Biochemist: This site on a bacterial DUF4440 domain-containing protein mixes charged side chains with prolines and leucines, mostly on helices. How does an antibody Fv satisfy the charges while covering the nonpolar patches?

The target sequence is MSGAGLPADAALAAGLEVLERALHAPAVRADPERLDALLDEDFSEIGSSGQCYGRDAALQEIPLERAQVLIESEQYAVWLLADGLAQVRYRSRHYLDGQPQGWVLRSSLWRRHGDGWRMLFHQGTPEAR

The starting Fv is VH: EVQLVESGGGLIQPGGSLRLSCAASGFKFRVYPMSWVRQAPGKGLEWVSVIFISGETHYADSVKGRFTISRDNSKNTLYLQMSSLRAEDTAVYYCARTHQYAFEYWGQGTMVTVSS VL: DIQMTQSPFTLSASVGDRVTITCRASQSIGNFLNWYQQKPGKAPKLLIYANDNLQSGVPSRFSGSESGTDFTLTISSLQPEDFATYYCQQGYTYPWTFGQGTKVEIK

Here is the predicted structure of the unmutated complex.
Amino acid sequence: MSGAGLPADAALAAGLEVLERALHAPAVRADPERLDALLDEDFSEIGSSGQCYGRDAALQEIPLERAQVLIESEQYAVWLLADGLAQVRYRSRHYLDGQPQGWVLRSSLWRRHGDGWRMLFHQGTPEAR
Amino acid sequence: EVQLVESGGGLIQPGGSLRLSCAASGFKFRVYPMSWVRQAPGKGLEWVSVIFISGETHYADSVKGRFTISRDNSKNTLYLQMSSLRAEDTAVYYCARTHQYAFEYWGQGTMVTVSS
Amino acid sequence: DIQMTQSPFTLSASVGDRVTITCRASQSIGNFLNWYQQKPGKAPKLLIYANDNLQSGVPSRFSGSESGTDFTLTISSLQPEDFATYYCQQGYTYPWTFGQGTKVEIK
């Protein structure tokens, strides 16, 4: 696989980590317009439970979360897979009403959209013990 | 800067039909659920219907089967098709942007009068 | 259906008074309780959502609280612009329902 899966340069990696973290911020998650701006028109995800969600479901349900949903994330790595396509890998956990949940390994695909990027795909897998 | 402007109200006989419209501006219409809420003259508020961005709809029991909520995202417009109208449907009808199960912003309302 | 019972129906108060309005839900609704203000001839305005969160632009003299299925809207120091009718509304289950309203009048 030549050229695919290379580490992103520092500027791209930092930029995509900022965008990924924006989707974790409670203020962004509560705001349908900010969410809409970060999600690709073909966005889909597979949740850590194994359930699949489309774009409209995400835009409808994420803002309905309670104010006590906080997300902690770490161990970011960013890979450039093709021109205009990148993968962000990291782990995260949610705090529900102040109670930490288990760690989840995350993989997101970001696709270029104009001068910026939008999340095309997200998948979570519960971290092994 | 959020603006919601209802129209289409008027006087109608029982059994008649009307279509209400709500023109939205100042926000990205397609990403918000939208509701109709009504208020009979001198009375309290009554939720009528909601439409979610998925197209999912819910109705108050008093209007179920007679009213249809719909939206046209390309025109930033919410609709309420009312049929088999009754005297108890007489009210000011408000269009409301719905967020987190609350009615955040409201239009000025349009009056529907159903009289025999 | 969840019935929302407001009390009192009418309340007379003076500028500067602390005003409380109660809304009782006929069953548990969690924090899915919202408060609205309506002045004569005007559309309602959202004041508080999810029991105790102030909507943007609403003065801090307004607050919400709960005890079980009893919800209270408090105006800590009544102002001339606060004379209006107040409604609670539950968003927990369909049909979404409002209380009957509480009219706050000048004494």
């Amino acid at each position: 696989m030549s050229g695919a899966g290379l580490p992103a340069d520092a500027a791209l990696a930092a930029g995509l980590e900022v965008l990924e973290r924006a989707l974790h911020a409670p203020a962004v998650r509560a705001d349908p317009e900010r969410l809409d701006a970060l999600l690709d028109e073909d966005f889909s995800e597979i949740g850590s439970s194994g359930q699949c969600y489309g774009r409209d479901a995400a835009l409808q349900e994420i803002p309905l979360e309670r104010a006590q949903v906080l997300i902690e994330s770490e161990q970011y790595a960013v890979w450039l897979l093709a021109d205009g396509l990148a993968q962000v890998r990291y782990r995260s956990r949610h705090y529900l009403d102040g109670q930490p949940q288990g760690w989840v390994l995350r993989s997101s695909l970001w696709r270029r959209h104009g001068d910026g990027w939008r999340m095309l795909f997200h998948q979570g897998t519960p971290e092994a013990r | 800067e959020v603006q919601l402007v209802e129209s289409g109200g008027g006087l109608i006989q029982p059994g008649g039909s009307l279509r209400l419209s709500c023109a939205a501006s100042g926000f990205k219409f397609r990403v918000y659920p939208m509701s109709w809420v009504r208020q009979a003259p001198g009375k309290g508020l009554e939720w009528v219907s909601v439409i979610f961005i998925s197209g999912e709809t819910h109705y108050a029991d008093s209007v179920k089967g007679r009213f249809t909520i719909s939206r046209d995202n390309s025109k930033n417009t919410l609709y309420l098709q009312m049929s088999s109208l009754r005297a108890e449907d007489t009210a000011v009808y408000y269009c409301a942007r719905t967020h987190q199960y609350a009615f955040e912003y409201w239009g000025q309302g349009t009056m529907v009068t159903v009289s025999s | 259906d969840i019935q929302m019972t407001q009390s009192p129906f009418t309340l007379s108060a003076s500028v500067g008074d602390r005003v409380t309005i109660t809304c009782r839900a006929s069953q548990s609704i969690g924090n899915f309780l919202n408060w609205y203000q309506q002045k004569p001839g005007k559309a309602p305005k959202l004041l508080i959502y999810a029991n105790d969160n102030l909507q943007s632009g609403v003065p801090s003299r307004f607050s919400g609280s709960e005890s079980g299925t009893d919800f209270t809207l408090t105006i800590s120091s009544l102002q001339p612009e606060d004379f209006a009718t107040y409604y609670c509304q539950q968003g927990y289950t369909y049909p979404w329902t409002f209380g009957q309203g509480t009219k706050v009048e000048i004494k």

Structural biologist: We can follow its substitutions, bearing in mind that the structures and binding changes all come from computational modelling, not measurement. HC and LC mark the binder's heavy and light chains, each numbered sequentially.

Biochemist: Would HC p.Tyr32Gly, p.Phe52Tyr and p.Ile53Pro together bind better or worse than our baseline, the starting Fv?

Structural biologist: Far worse, by prediction. HC Tyr32 covers target Pro32 and hydrogen-bonds to Glu33, HC Phe52 rests on target Gln60, and HC Ile53 meets target Asp56, Leu59 and Gln60. Glycine and proline probably sacrifice much of that packing, but the variant has no reliable pose.

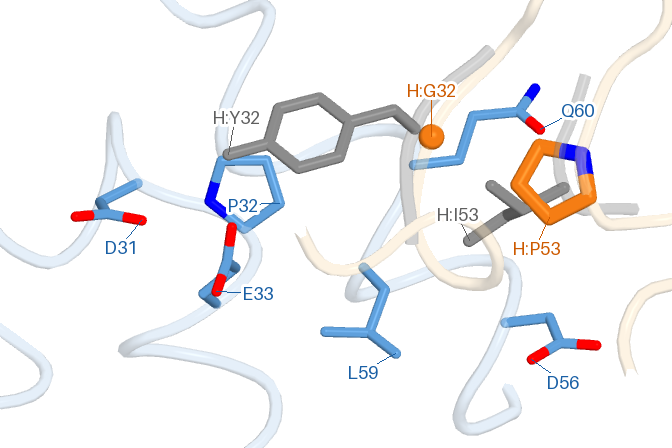
HC p.Ile53Pro and p.Tyr32Gly are overlaid on the earlier pose, with old side chains gray, new ones orange, and target residues including Pro32, Glu33 and Gln60 blue. Each close-up shows one of several predicted models, with close polar atoms joined by dashes; some don't hold up in repeat predictions, and the text doesn't count them.

Biochemist: How does LC p.Phe32Trp with p.Thr93Ser rank?

Structural biologist: Above the baseline in predicted binding, so both carry forward. Either ring at LC 32 lies against target Arg66, and the larger indole may offer it more surface. LC 93 makes no stable contact before or after.

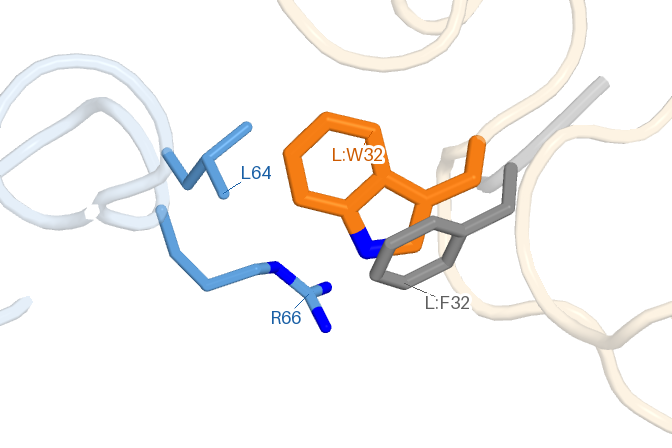
LC p.Phe32Trp is shown with target Leu64 and Arg66.

Biochemist: Is HC p.Arg30Tyr with p.Phe52Ala affinity-enhancing, affinity-reducing or neutral?

Structural biologist: Strongly affinity-reducing in the model, with no trustworthy pose. Tyrosine cannot reproduce HC Arg30's salt bridge to target Asp36, and alanine lacks the ring that covers target Gln60. Either loss could matter.

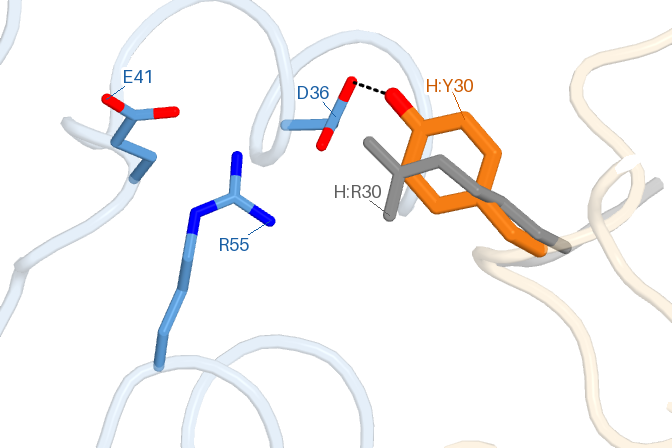
HC p.Arg30Tyr is shown with target Asp36, Glu41 and Arg55.

Biochemist: Should I order HC p.Lys28Ile with p.Gln100Arg?

Structural biologist: Predicted binding improves, making this the baseline. HC Ile28 gives up lysine's salt bridge to target Asp36 but keeps its packing and backbone hydrogen bond with Glu33. HC 100 trades a hydrogen bond to target Pro63's backbone for packing against Pro63 and Leu64. Arginine's long chain may suit that nonpolar patch.

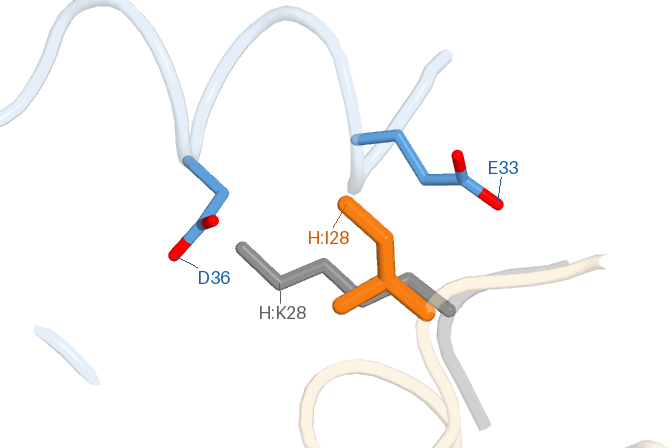
HC p.Lys28Ile is shown with target Glu33 and Asp36.

Biochemist: Where would you place HC p.Phe52Leu with LC p.Asn31Asp and p.Asn53Asp?

Structural biologist: Higher in predicted binding, and all three join the baseline. LC Asn31 only grazes target Arg66, whereas aspartate forms a salt bridge, plausibly explaining the gain. HC Leu52 retains little of phenylalanine's contact with target Gln60, and LC 53 has no steady partner either way.

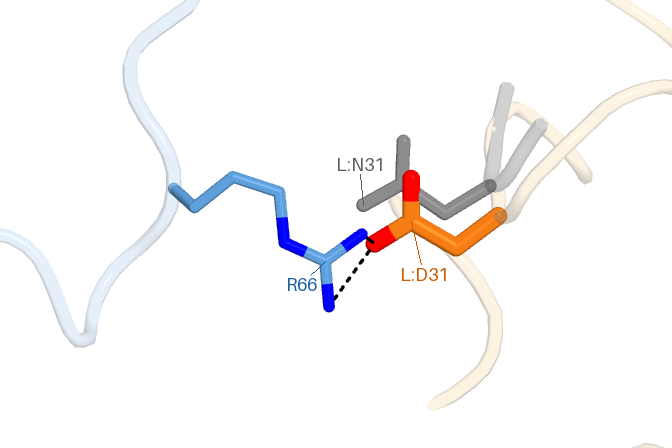
LC p.Asn31Asp is shown with target Arg66.

Biochemist: How would you classify HC p.Ile28Leu with p.Leu52Lys?

Structural biologist: Affinity-reducing, as computed. HC Leu28 keeps the target Glu33 contacts and adds packing against Asp36, while HC Lys52, like leucine, just brushes target Gln60. These contacts don't explain the drop.

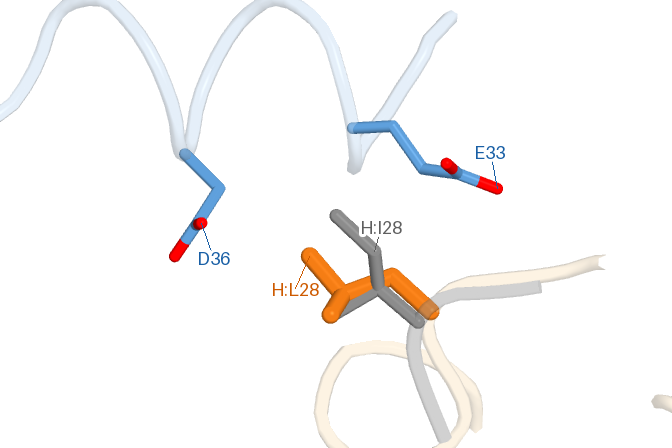
HC p.Ile28Leu is shown with target Glu33 and Asp36.

Biochemist: Does HC p.Pro33Ser with p.Arg100Phe bind better or worse?

Structural biologist: Worse; predicted binding drops. HC 33 loses a faint contact with target Gln60. HC 100 moves from target Pro63 and Leu64 to Ala30, Pro63 and Arg66, and LC Ala50 also reaches that arginine. The additions may not repay the loss of proline's rigidity or the Leu64 contact.

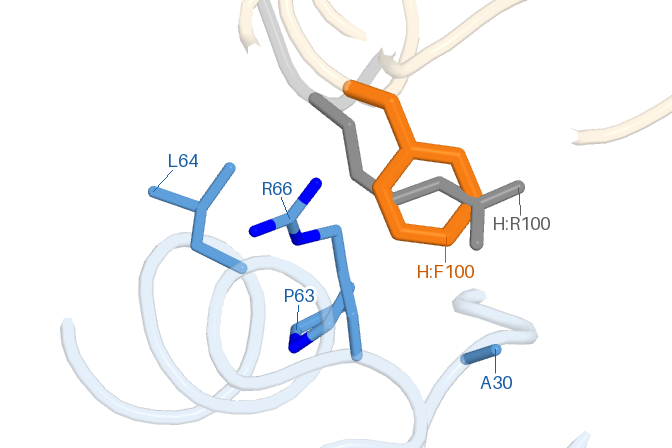
HC p.Arg100Phe is shown with target Ala30, Pro63, Leu64 and Arg66.

Biochemist: How does the design with HC p.Ile28Phe, p.Tyr32Phe and p.Leu52Phe rank?

Structural biologist: Far below the baseline in the prediction, without a dependable pose. HC Phe32 lacks the hydroxyl that presumably bonds to target Glu33, and a ring replacing HC Ile28 might crowd the same glutamate. HC Phe52 fits against target Gln60 in earlier designs, making it less suspect.

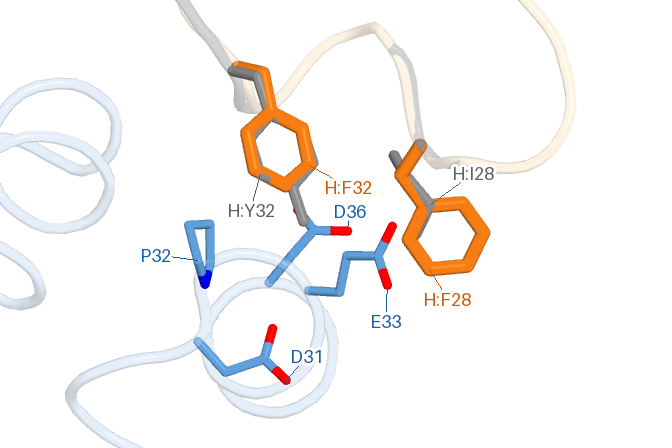
HC p.Tyr32Phe and p.Ile28Phe are shown with target Pro32, Glu33 and Asp36.

Biochemist: Which class fits HC p.Ser54Arg, p.Arg100Tyr and p.Tyr101Pro?

Structural biologist: Sharply affinity-reducing, the model says. HC 54 goes from skimming target Asp56 to packing against Asp56, Ala57 and Gln60, but CDR-H3 loosens. HC Tyr100 keeps only target Leu64, HC Pro101 loses that leucine, and HC His99 releases target Ala30, Pro32 and Pro63. Proline may distort the loop.

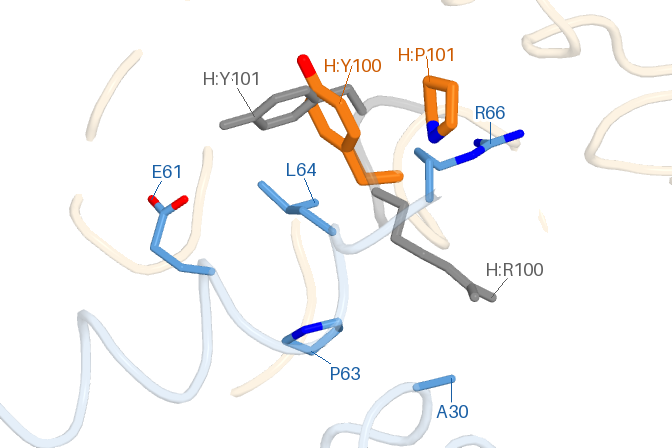
HC p.Arg100Tyr and p.Tyr101Pro are shown with target Ala30, Pro63 and Leu64.

Biochemist: Is HC p.Ile28His and p.Tyr32Ile, plus LC p.Trp32Lys, worth ordering?

Structural biologist: Expected binding falls steeply, and the pose is uncertain. Both HC substitutions alter residues holding target Glu33. LC Trp32 lies against target Leu64 in the current baseline, so lysine removes an aromatic surface and might repel nearby target Arg66.

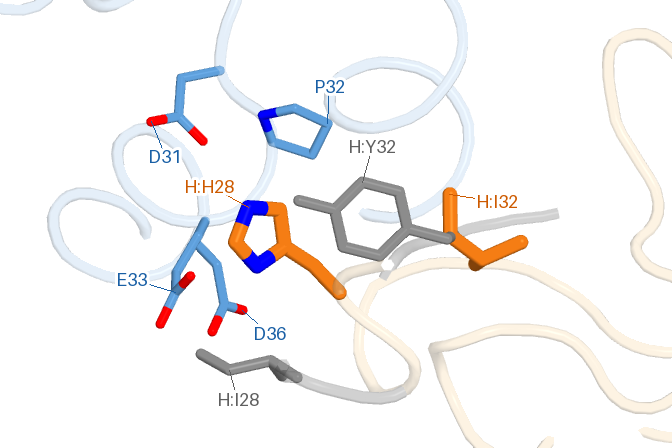
HC p.Ile28His and p.Tyr32Ile are shown with target Pro32, Glu33 and Asp36.

Biochemist: Where does HC p.Leu52His with p.His99Ser stand?

Structural biologist: Far below the baseline in computed binding. HC His52 turns a marginal contact with target Gln60 into packing and a hydrogen bond. However, HC Ser99 loses histidine's bond to the target Ala30 backbone and its packing against Pro32 and Pro63, and HC Arg100 also leaves Pro63. Serine seems too short to span this patch.

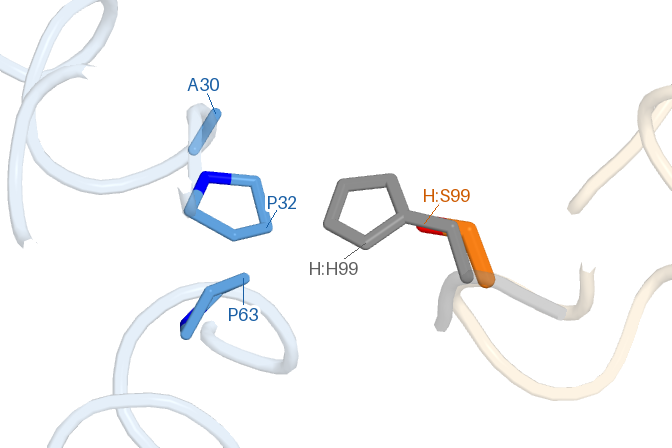
HC p.His99Ser is shown with target Ala30, Pro32 and Pro63.

Biochemist: Does HC p.Arg30Lys with p.Leu52Tyr enhance affinity, reduce it or neither?

Structural biologist: It greatly reduces predicted affinity. HC Tyr52 covers target Gln60 more than leucine does, but the HC 30 salt bridge to target Asp36 dwindles to a glancing contact. That suggests arginine's reach and forked guanidinium matter beyond its charge.

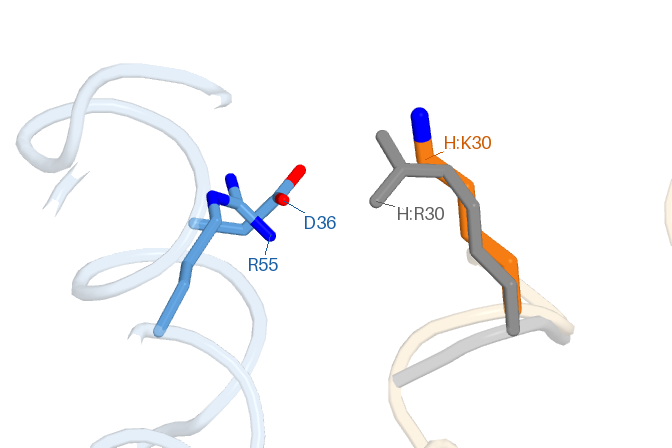
HC p.Arg30Lys is shown with target Asp36 and Arg55.

Biochemist: Would HC p.Leu52Ser with p.Arg100Leu bind better or worse?

Structural biologist: Much worse, as modelled. HC 52 still grazes target Gln60, HC 100 still meets target Pro63 and Leu64, and LC Ala50 gains contact with target Arg66. The contacts leave this result unexplained.

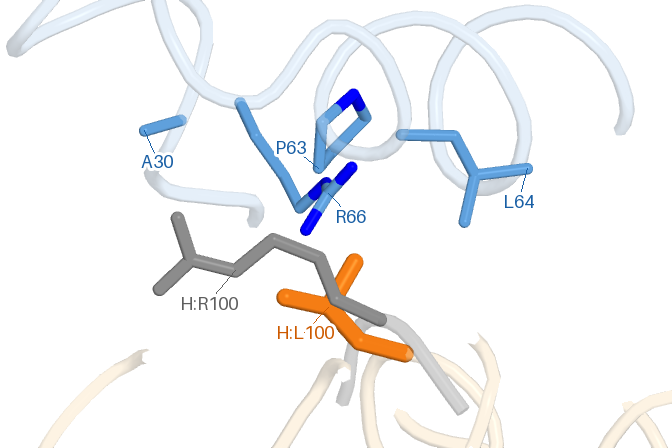
HC p.Arg100Leu is shown with target Pro63, Leu64 and Arg66.

Biochemist: How should HC p.Tyr32Ile with p.Leu52Ile rank?

Structural biologist: Far lower in predicted binding, with no credible pose. HC Leu52 has little contact with target Gln60 to lose, so I suspect HC 32, where isoleucine offers neither a ring for target Pro32 nor a hydroxyl for Glu33.

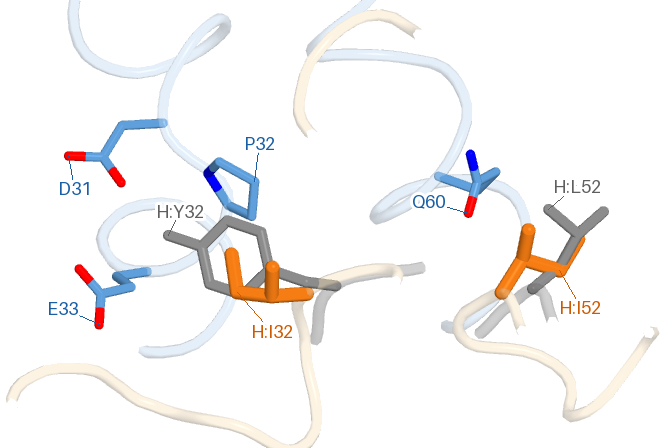
HC p.Tyr32Ile and p.Leu52Ile are shown with target Pro32, Glu33 and Gln60.

Biochemist: How would you class HC p.Ser54Gly with p.His99Tyr?

Structural biologist: Affinity-enhancing by prediction, so both are kept. HC Gly54, like serine, only skims target Asp56. HC Tyr99 preserves the target Ala30 backbone bond and Pro32 packing but leaves Pro63. HC Arg100 exchanges its packing against target Pro63 for hydrogen bonds to the backbones of Pro63 and Glu65. The benefit may be indirect, through better placement of that arginine.

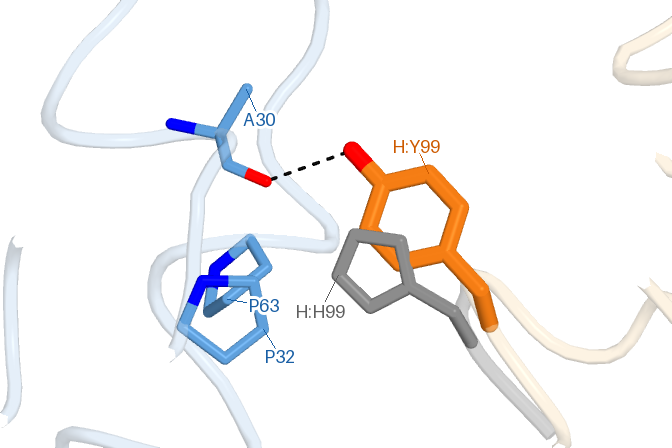
HC p.His99Tyr is shown with target Ala30, Pro32 and Pro63.

Biochemist: Which design is best overall?

Structural biologist: That one, with a confidently modelled interface and far better predicted binding than the start. It carries HC Ile28, Leu52, Gly54, Tyr99 and Arg100, with LC Asp31, Trp32, Asp53 and Ser93.

Its sequence is VH: EVQLVESGGGLIQPGGSLRLSCAASGFIFRVYPMSWVRQAPGKGLEWVSVILIGGETHYADSVKGRFTISRDNSKNTLYLQMSSLRAEDTAVYYCARTYRYAFEYWGQGTMVTVSS VL: DIQMTQSPFTLSASVGDRVTITCRASQSIGDWLNWYQQKPGKAPKLLIYANDDLQSGVPSRFSGSESGTDFTLTISSLQPEDFATYYCQQGYSYPWTFGQGTKVEIK

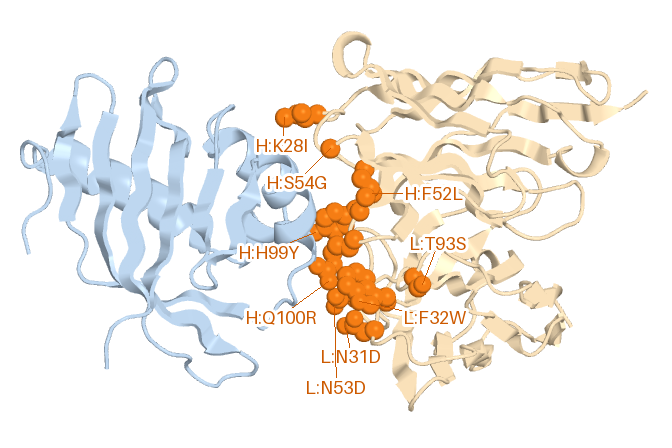
The final complex shows the target in pale blue and the binder in pale orange, with side chains that differ from the start as orange spheres.

Biochemist: So what does this target want from a binder?

Structural biologist: The substitutions come in groups, so individual roles are inferences. The predictions favor specific partners for the target's charges: HC Arg30 for Asp36, HC Tyr32 for Glu33 and LC Asp31 for Arg66. They also favor a hydrogen-bonding ring at HC 99 against target Ala30 and Pro32, and HC Arg100 to bond with the target backbone from Pro63 to Glu65. Nonpolar cover completes the interface, with HC Val31 on target Pro32, HC Ile53 on target Leu59, and HC Tyr101 and LC Trp32 on target Leu64. Aliphatic side chains suffice at HC Ile28 and Leu52.

The predictions disfavor replacing HC Arg30, Tyr32 or Arg100, even conservatively at the first two, as well as shrinking HC 99 or putting proline at HC 53 or 101. Extra contact around target Gln60 does not appear to make up for losing those anchors.